# Side-chain replacements in a minibinder against an oxygenase ferredoxin

The target is the ferredoxin subunit of a non-heme iron oxygenase from Pseudomonadota.

Target sequence: MCGNAGWHRAATLDQVTEDEPLALQVGERRIALFRVGEEIFATDDVCTHAFALLSDGLQEGCVIECPLHNARFEVRTGRALSSPAERDLDTFPVRVAGEAIEILLPA

Starting binder sequence: NKYIIVYLLYDGKLYMFIFPKKGMGFSYEEYERFYAPFRKVWKLVKKLIKAKRKKSKSKLHKHQ

Backbone model:
């Protein structure tokens, strides 16, 4: 287990809606935050098919569609749901403290 | 050419979008150069797509 994994204060709850996923960059990592009901999920923001930001895509429930080629991903697990995506997204643990959203990033 | 140019006329305004051809993608630099101007318009288009999909579901229920 990495002893230096860290929680990062990423955003506030009001910054993320089902209509507007949030793009974040922490160091070299591009991360997307998604809201589904009262839950927040974090994935890589870069589509695994081609460079496009999933935070720019169309979210319907638990599904995000990549804006360029409509590759579909399940936001809670990162699972690729349709072509042209062939690889799952990395996901990151999320916790909410009051109005703050924190994500757990590896060291 | 590895790009397609798409024009959208909406609310009396003409918008131009640049997309990679099928089977191709953007580099990071290309995405930021070509997609970033589209981003504001895309937010509006996403709302319209969602509204249309919701109406289509409602119409299907009415005819059942």
């Amino acid at each position: 287990m990495c002893g230096n994994a860290g929680w990062h204060r990423a955003a506030t709850l009001d910054q993320v809606t089902e209509d507007e996923p949030l793009a974040l960059q922490v160091g070299e990592r591009r991360i997307a935050l998604f809201r589904v009901g009262e839950e927040i999920f974090a994935t890589d923001d870069v589509c695994t098919h081609a460079f496009a930001l999933l935070s720019d895509g169309l979210q319907e429930g638990c599904v995000i569609e990549c804006p360029l080629h409509n590759a579909r991903f399940e936001v809670r697990t990162g699972r690729a749901l349709s072509s042209p995506a062939e690889r799952d997204l990395d996901t990151f643990p999320v916790r909410v403290a009051g109005e703050a959203i924190e994500i757990l990033l590896p060291a | 050419n590895k790009y397609i140019i798409v024009y959208l006329l909406y609310d009396g305004k003409l918008y131009m979008f640049i997309f990679p051809k099928k089977g191709m993608g953007f580099s990071y630099e290309e995405y930021e150069r070509f997609y970033a101007p589209f981003r504001k318009v895309w937010k509006l288009v996403k709302k319209l797509i969602k509204a249309k999909r919701k109406k289509s579901k409602s119409k299907l229920h009415k005819h059942q």

All structures and binding effects described here, however plausible, are computed predictions and have not been measured.

## Aromatic side chains facing the target's Phe51 and Leu68

The first design carries Tyr31→Gln in the binder's helix, and the predicted effect is negative. Tyr31 rests against the target's Phe51, Ala52, Leu53 and Leu68, and hydrogen-bonds to the target's Asp56 and Leu53 backbone. With glutamine, the model cannot place the binder reliably. This suggests that the starting arrangement relies on the ring and its hydroxyl, and the starting sequence remains the working design.

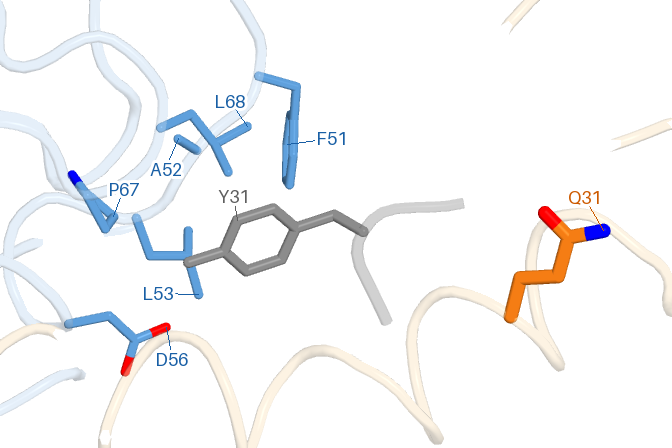
Tyr31→Gln laid onto the earlier pose, with the old side chain in gray, the new one in orange, and the target's Phe51, Ala52, Leu53, Asp56, Pro67 and Leu68 in blue. Dashes in these pictures mark polar contacts in a single prediction; the text goes by what most predictions agree on, which may be fewer bonds.

Phe26→Tyr, in a binder loop, is predicted to be harmless but brings no gain. Either ring lies against the target's Leu68, and the added hydroxyl finds no partner on the target. The binder's Tyr31 and Tyr35 lose touch with Leu68 at no evident cost. Phe26 stays.

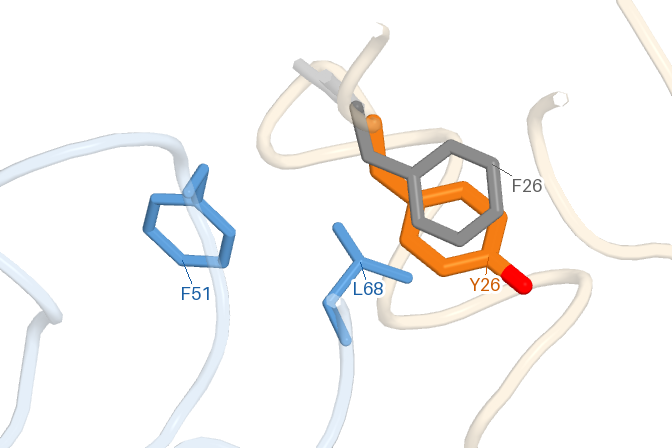
Phe26→Tyr beside the target's Phe51 and Leu68.

With Tyr28→Glu in the helix, the design scores far above the working design. Tyrosine hydrogen-bonds to the target's Arg30 and touches its Phe51. Glutamate lies against both and forms a salt bridge with the arginine, a pairing of opposite charges that plausibly contributes to the gain.

The binder also shifts, so the benefit may not be purely local. Its Ile4 reaches the target's His69, and its Lys22 meets the target's His49 and Cys47 backbone. In exchange, the binder's Met24, Phe26 and Tyr31 let go of the target's His69, Leu68 and Ala52, respectively. Glu28 is carried forward.

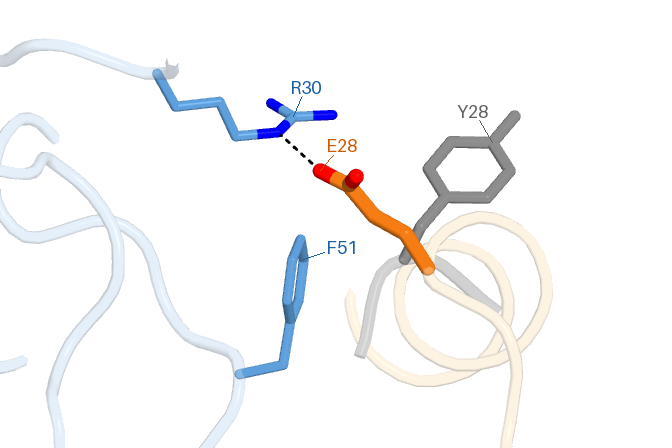
Tyr28→Glu near the target's Arg30 and Phe51, with the old binder laid onto the new pose.

## The binder's helix and first strand

Arg39→Met, midway along the helix, has a strongly negative predicted effect. Arginine lies against the target's Asp56 and forms a salt bridge with it, whereas methionine only grazes that residue, and the binder docks differently. The lost charge pair is one possible cause, and the poor match between a nonpolar side chain and an acidic neighbor is another. This design alone cannot separate them, and Arg39 is retained.

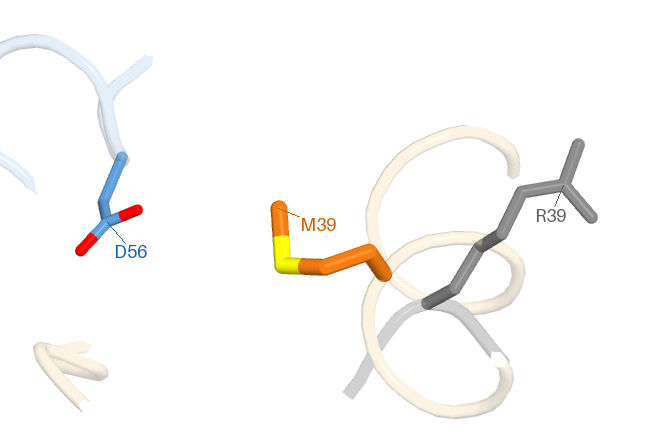
Arg39→Met and the target's Asp56, with the old binder superimposed on the new pose.

In the binder's first strand, Ile5→Gln is predicted to be harmful. Neither residue makes a lasting contact with the target, yet the binder takes up a different position, so direct contacts do not explain the result. Isoleucine favors strands and may help support the binder's own fold. The working design keeps it.

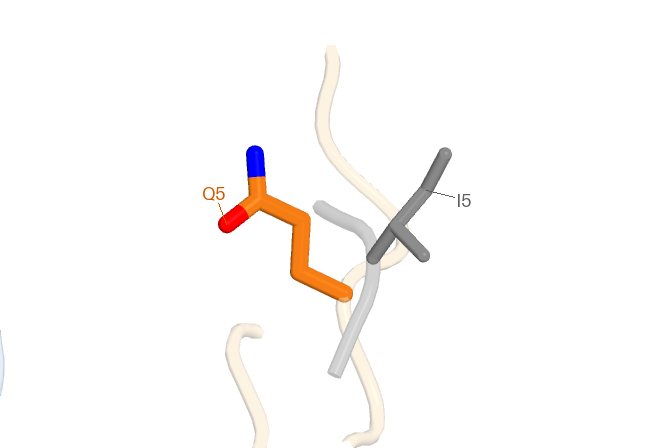
Ile5→Gln, with the old binder laid onto the new pose and no target residue near enough to be drawn.

Back in the helix, Glu32→Asn makes the design less likely to bind, by the model. Glutamate forms a salt bridge with the target's Arg30 and leans on its Phe51, while asparagine holds on to neither. The binder slides, regaining some starting contacts through Phe26 and Tyr31 but losing those of Ile4 and Lys22. Position 32 may therefore help to steady the newer arrangement, and the replacement is dropped.

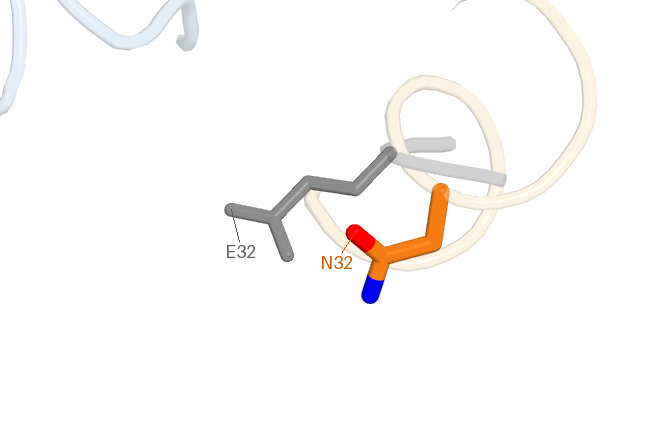
Glu32→Asn, with the old binder overlaid on the new pose and no target residue within drawing distance.

The helix replacement Phe38→Leu scores below the working design. The phenylalanine ring covers the target's Pro67 and Leu68, but leucine makes no stable contact. Again the binder shifts, recovering some starting contacts while its Ile4 and Lys22 disengage. Leucine is also hydrophobic, so the ring's reach and flat surface are probably what count. Phe38 stays.

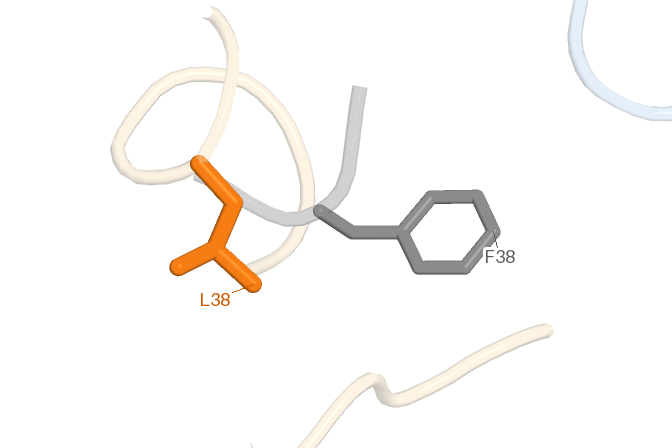
Phe38→Leu, with the old binder laid onto the new pose and no target residue close enough to appear.

## Along the helix, from the target's Phe51 to its Asp19

The next design combines Tyr31→Gln/Lys50→Leu, and the predicted effect is positive. At binder position 31, both tyrosine and glutamine touch only the target's Phe51. Farther along the helix, Lys50 forms a salt bridge with the target's Glu20 and a hydrogen bond to its Asp19 backbone. Leucine gives up these bonds but stays against Asp19. Nearby, the binder's Lys46 moves its hydrogen bonding from the backbone of the target's Asp56 to that of Asp19 and Gly57.

Tyr31→Gln alone is predicted to harm the starting design, but the binder's Tyr35 now makes the bonds to the target's Leu53 and Asp56, which probably leaves position 31 freer to change. Both replacements enter the working design, and neither can be credited separately.

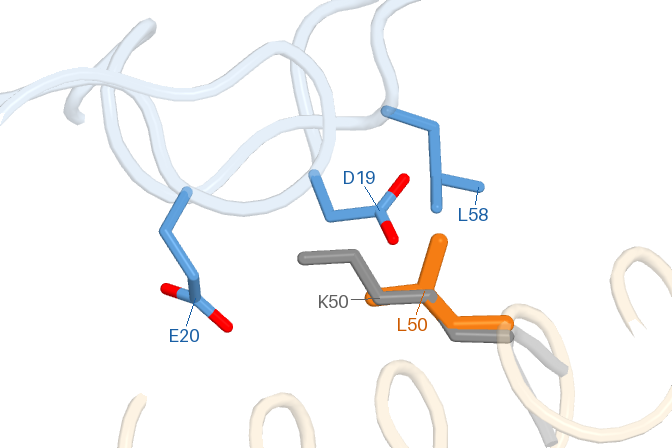
Lys50→Leu among the target's Asp19, Glu20 and Leu58.

Arg39→Glu reverses a charge on the helix and scores about level with the working design. The salt bridge to the target's Asp56 disappears, and glutamate stays against that residue despite their like charges. The bridge thus appears dispensable here. Given the methionine result, position 39 may simply suit a charged, well-hydrated side chain, although the two replacements are made in different working designs. Arg39 remains.

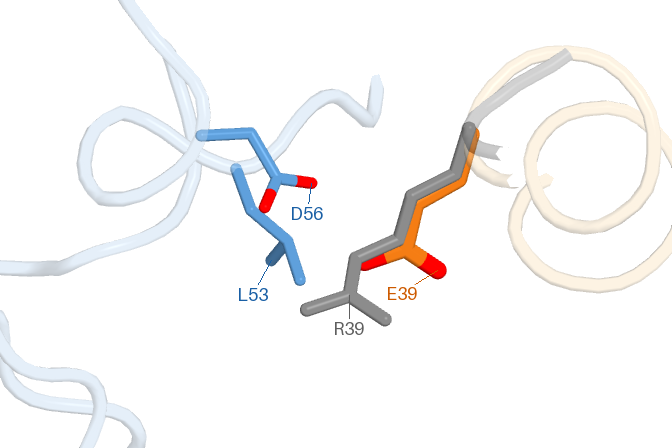
Arg39→Glu next to the target's Leu53 and Asp56.

Tyr35→Ala/Phe38→Leu, both in the helix, is predicted to be very harmful. Tyr35 sits against the target's Phe51, Ala52 and Leu53 and hydrogen-bonds to its Asp56 and Leu53 backbone, while the binder's Phe38 covers the target's Pro67 and Leu68. Without these rings, the model finds no dependable placement for the binder. Phe38→Leu is unfavorable by itself in an earlier design, so the share due to Tyr35 is uncertain. Both aromatic residues are kept.

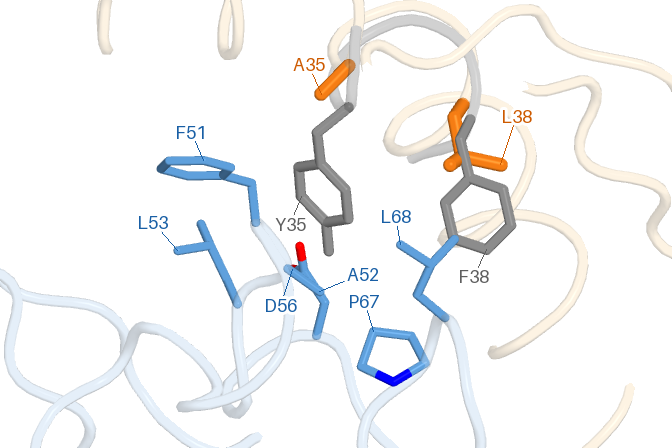
Tyr35→Ala/Phe38→Leu with the target's Phe51, Ala52, Leu53, Asp56, Pro67 and Leu68.

Pairing Phe19→Met/Glu32→Asp has a neutral predicted effect. In the binder's second strand, methionine takes over phenylalanine's contact with the target's Leu68. In the helix, aspartate preserves both the salt bridge to the target's Arg30 and the contact with its Phe51. Each new residue seems to do the job of the old one, and neither is adopted.

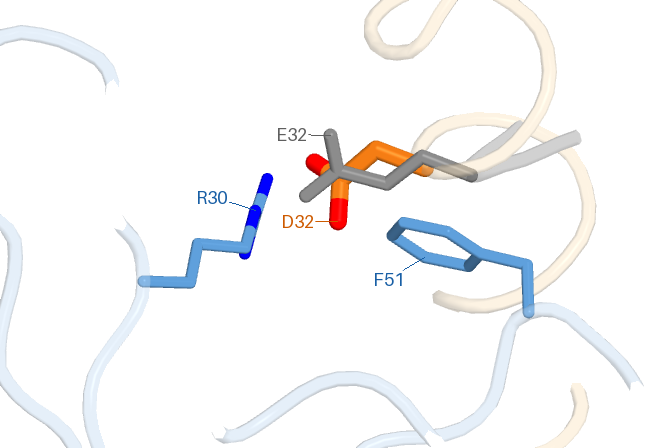
Glu32→Asp facing the target's Arg30 and Phe51.

## Around the target's His49 and Phe51

Lys22→Pro, in the loop after the binder's second strand, is predicted to be helpful. In the working design, lysine only brushes the target's Thr48 and His49, whereas proline settles against His49. Its compact ring offers a nonpolar surface and restricts the backbone, which may hold the loop in a suitable shape. Pro22 joins the working design.

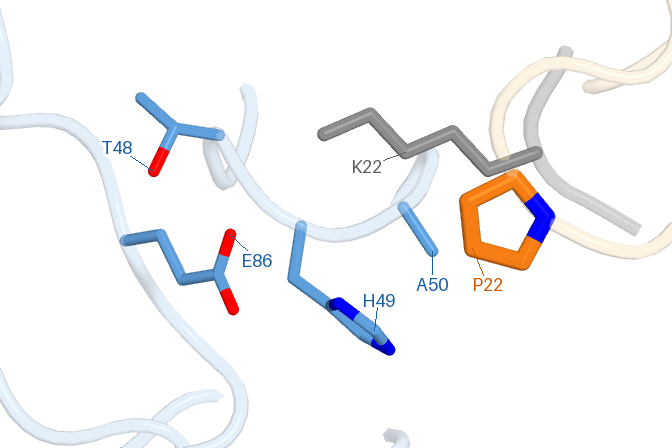
Lys22→Pro near the target's Thr48, His49, Ala50 and Glu86.

Glu32→Ser leaves the design about as likely to bind, by the model. Serine loses the salt bridge from the helix to the target's Arg30 but still touches the target's Phe51. Glutamate, aspartate and serine all keep that contact and asparagine does not, so it may matter more than the charge at this position. Glu32 stays.

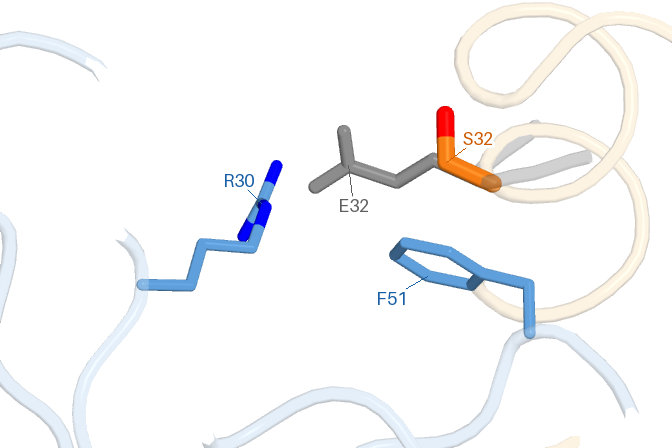
Glu32→Ser beside the target's Arg30 and Phe51.

For Phe19→Tyr in the second strand, the prediction is essentially unchanged. The ring still meets the target's Leu68, and both the new tyrosine and the binder's Gln31 gain hydrogen bonds to the backbone of the target's Phe51. Polar groups must give up water to form such bonds, which may cancel the benefit. Phe19 is retained.

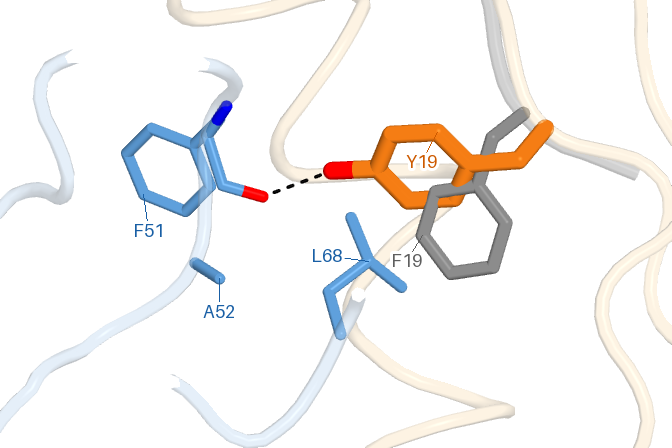
Phe19→Tyr with the target's Phe51, Ala52 and Leu68.

In the loop, Pro22→His scores below the working design. Histidine keeps the contact with the target's His49 and even adds a hydrogen bond to its backbone, so the contacts do not account for the decline. Proline is favored over both lysine and histidine, which fits the idea that backbone restraint matters here. The working design keeps Pro22.

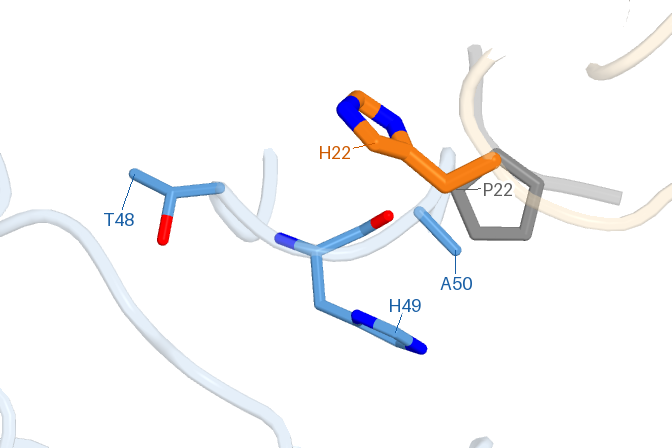
Pro22→His alongside the target's Thr48, His49 and Ala50.

## Facing the target's Asp56, Asp19 and His69

Arg39→Glu, now made with Pro22 in place, is predicted to be harmless, with no gain. As before, glutamate lies against the target's Asp56, putting like charges where arginine makes a salt bridge. The repeat supports the view that this helix position does not need a positive charge. Arg39 is left in place.

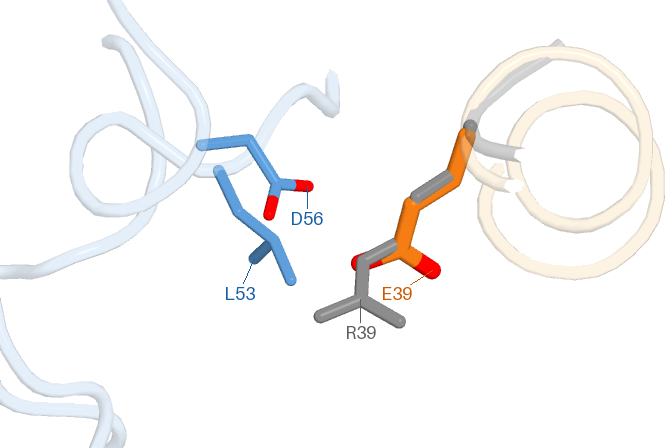
Arg39→Glu shown with the target's Leu53 and Asp56.

With Gln31→Ile/Leu50→Phe in the helix, the design is far less likely to bind, by the model. Isoleucine still touches the target's Phe51, and phenylalanine still touches its Asp19. Elsewhere, the binder's Pro22 leaves the target's His49, and the binder's Lys46 trades its bond to the target's Asp19 backbone for bonds to the Ser55 and Asp56 backbone. A branched side chain or a bulkier ring may disturb the fit at a distance, but neither can be singled out. Both replacements are discarded.

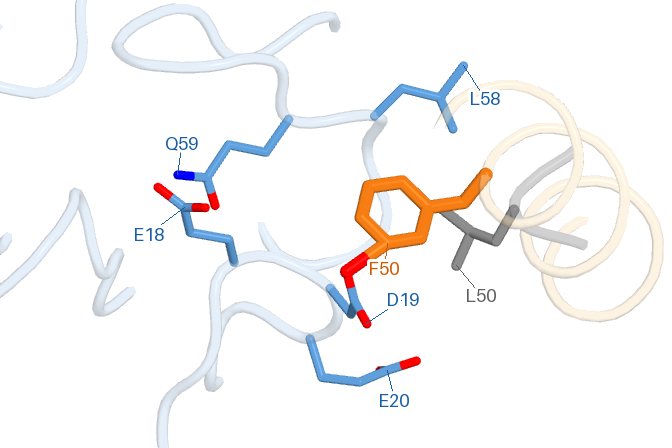
Leu50→Phe among the target's Glu18, Asp19, Glu20, Leu58 and Gln59.

Ile4→Glu, in the first strand, has a positive predicted effect. Isoleucine simply rests against the target's His69, whereas glutamate forms a hydrogen bond with it. A carboxylate is a good acceptor for the NH of a histidine ring, which probably makes it the better match. Glu4 is carried forward.

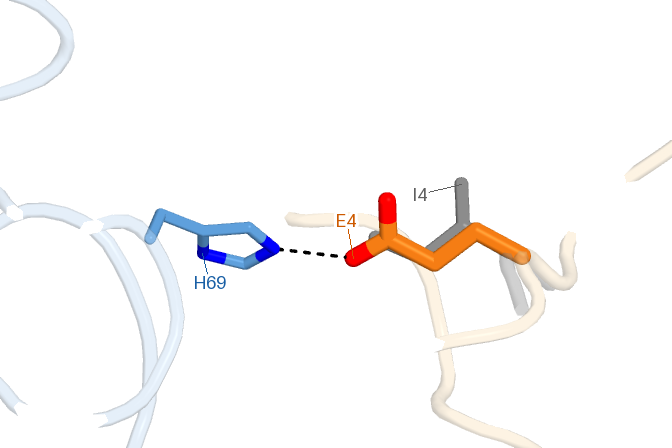
Ile4→Glu next to the target's His69.

## What the target wants from a binder

The best design overall carries Ile4→Glu/Lys22→Pro/Tyr28→Glu/Tyr31→Gln/Lys50→Leu. It scores far above the starting design, and its interface is predicted with confidence.

Final binder sequence: NKYEIVYLLYDGKLYMFIFPKPGMGFSEEEQERFYAPFRKVWKLVKKLILAKRKKSKSKLHKHQ

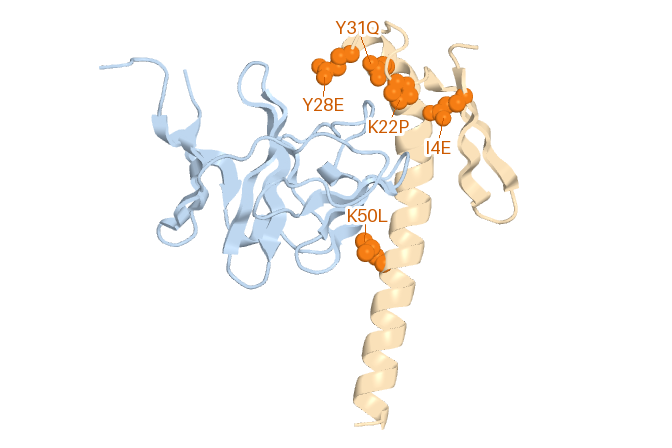
The whole final complex, with the target in pale blue, the binder in pale orange and the side chains that differ from the start as orange spheres.

The predictions favor a helix with an aromatic center. The binder's Tyr35 lies across the target's Phe51, Ala52 and Leu53 and bonds to its Asp56 and Leu53 backbone, while the binder's Phe38 covers the target's Pro67 and Leu68. The binder's Val6 and Phe19 also meet Leu68, and position 19 tolerates tyrosine or, alongside Asp32, methionine. Farther along, the binder's Trp42, Lys46, Ile49 and Arg53 engage the target's stretch from Asp56 to Gln59, although no replacement tests them.

Around this center, the model prefers glutamate at binder position 4 for the target's His69, proline at 22 against its His49, and glutamate at 28 beside its Phe51. In the final complex, the salt bridge to the target's Arg30 comes from the binder's Glu32, so the value of Glu28 may lie partly in how it seats the binder. Gln31 and Leu50 are favored as a pair. Position 32 accepts side chains that keep touching the target's Phe51, and position 39 accepts either arginine or glutamate.

The predictions argue against shrinking Phe38, alone or with Tyr35, and against giving up Tyr31 while it holds the bonds to the target's Leu53 and Asp56. They also disfavor glutamine at binder position 5, histidine in place of Pro22, asparagine at 32, methionine at 39, and Ile31 together with Phe50. An extra hydrogen bond or salt bridge does not reliably improve predicted binding, so each replacement is best judged together with its effect on how the whole binder sits.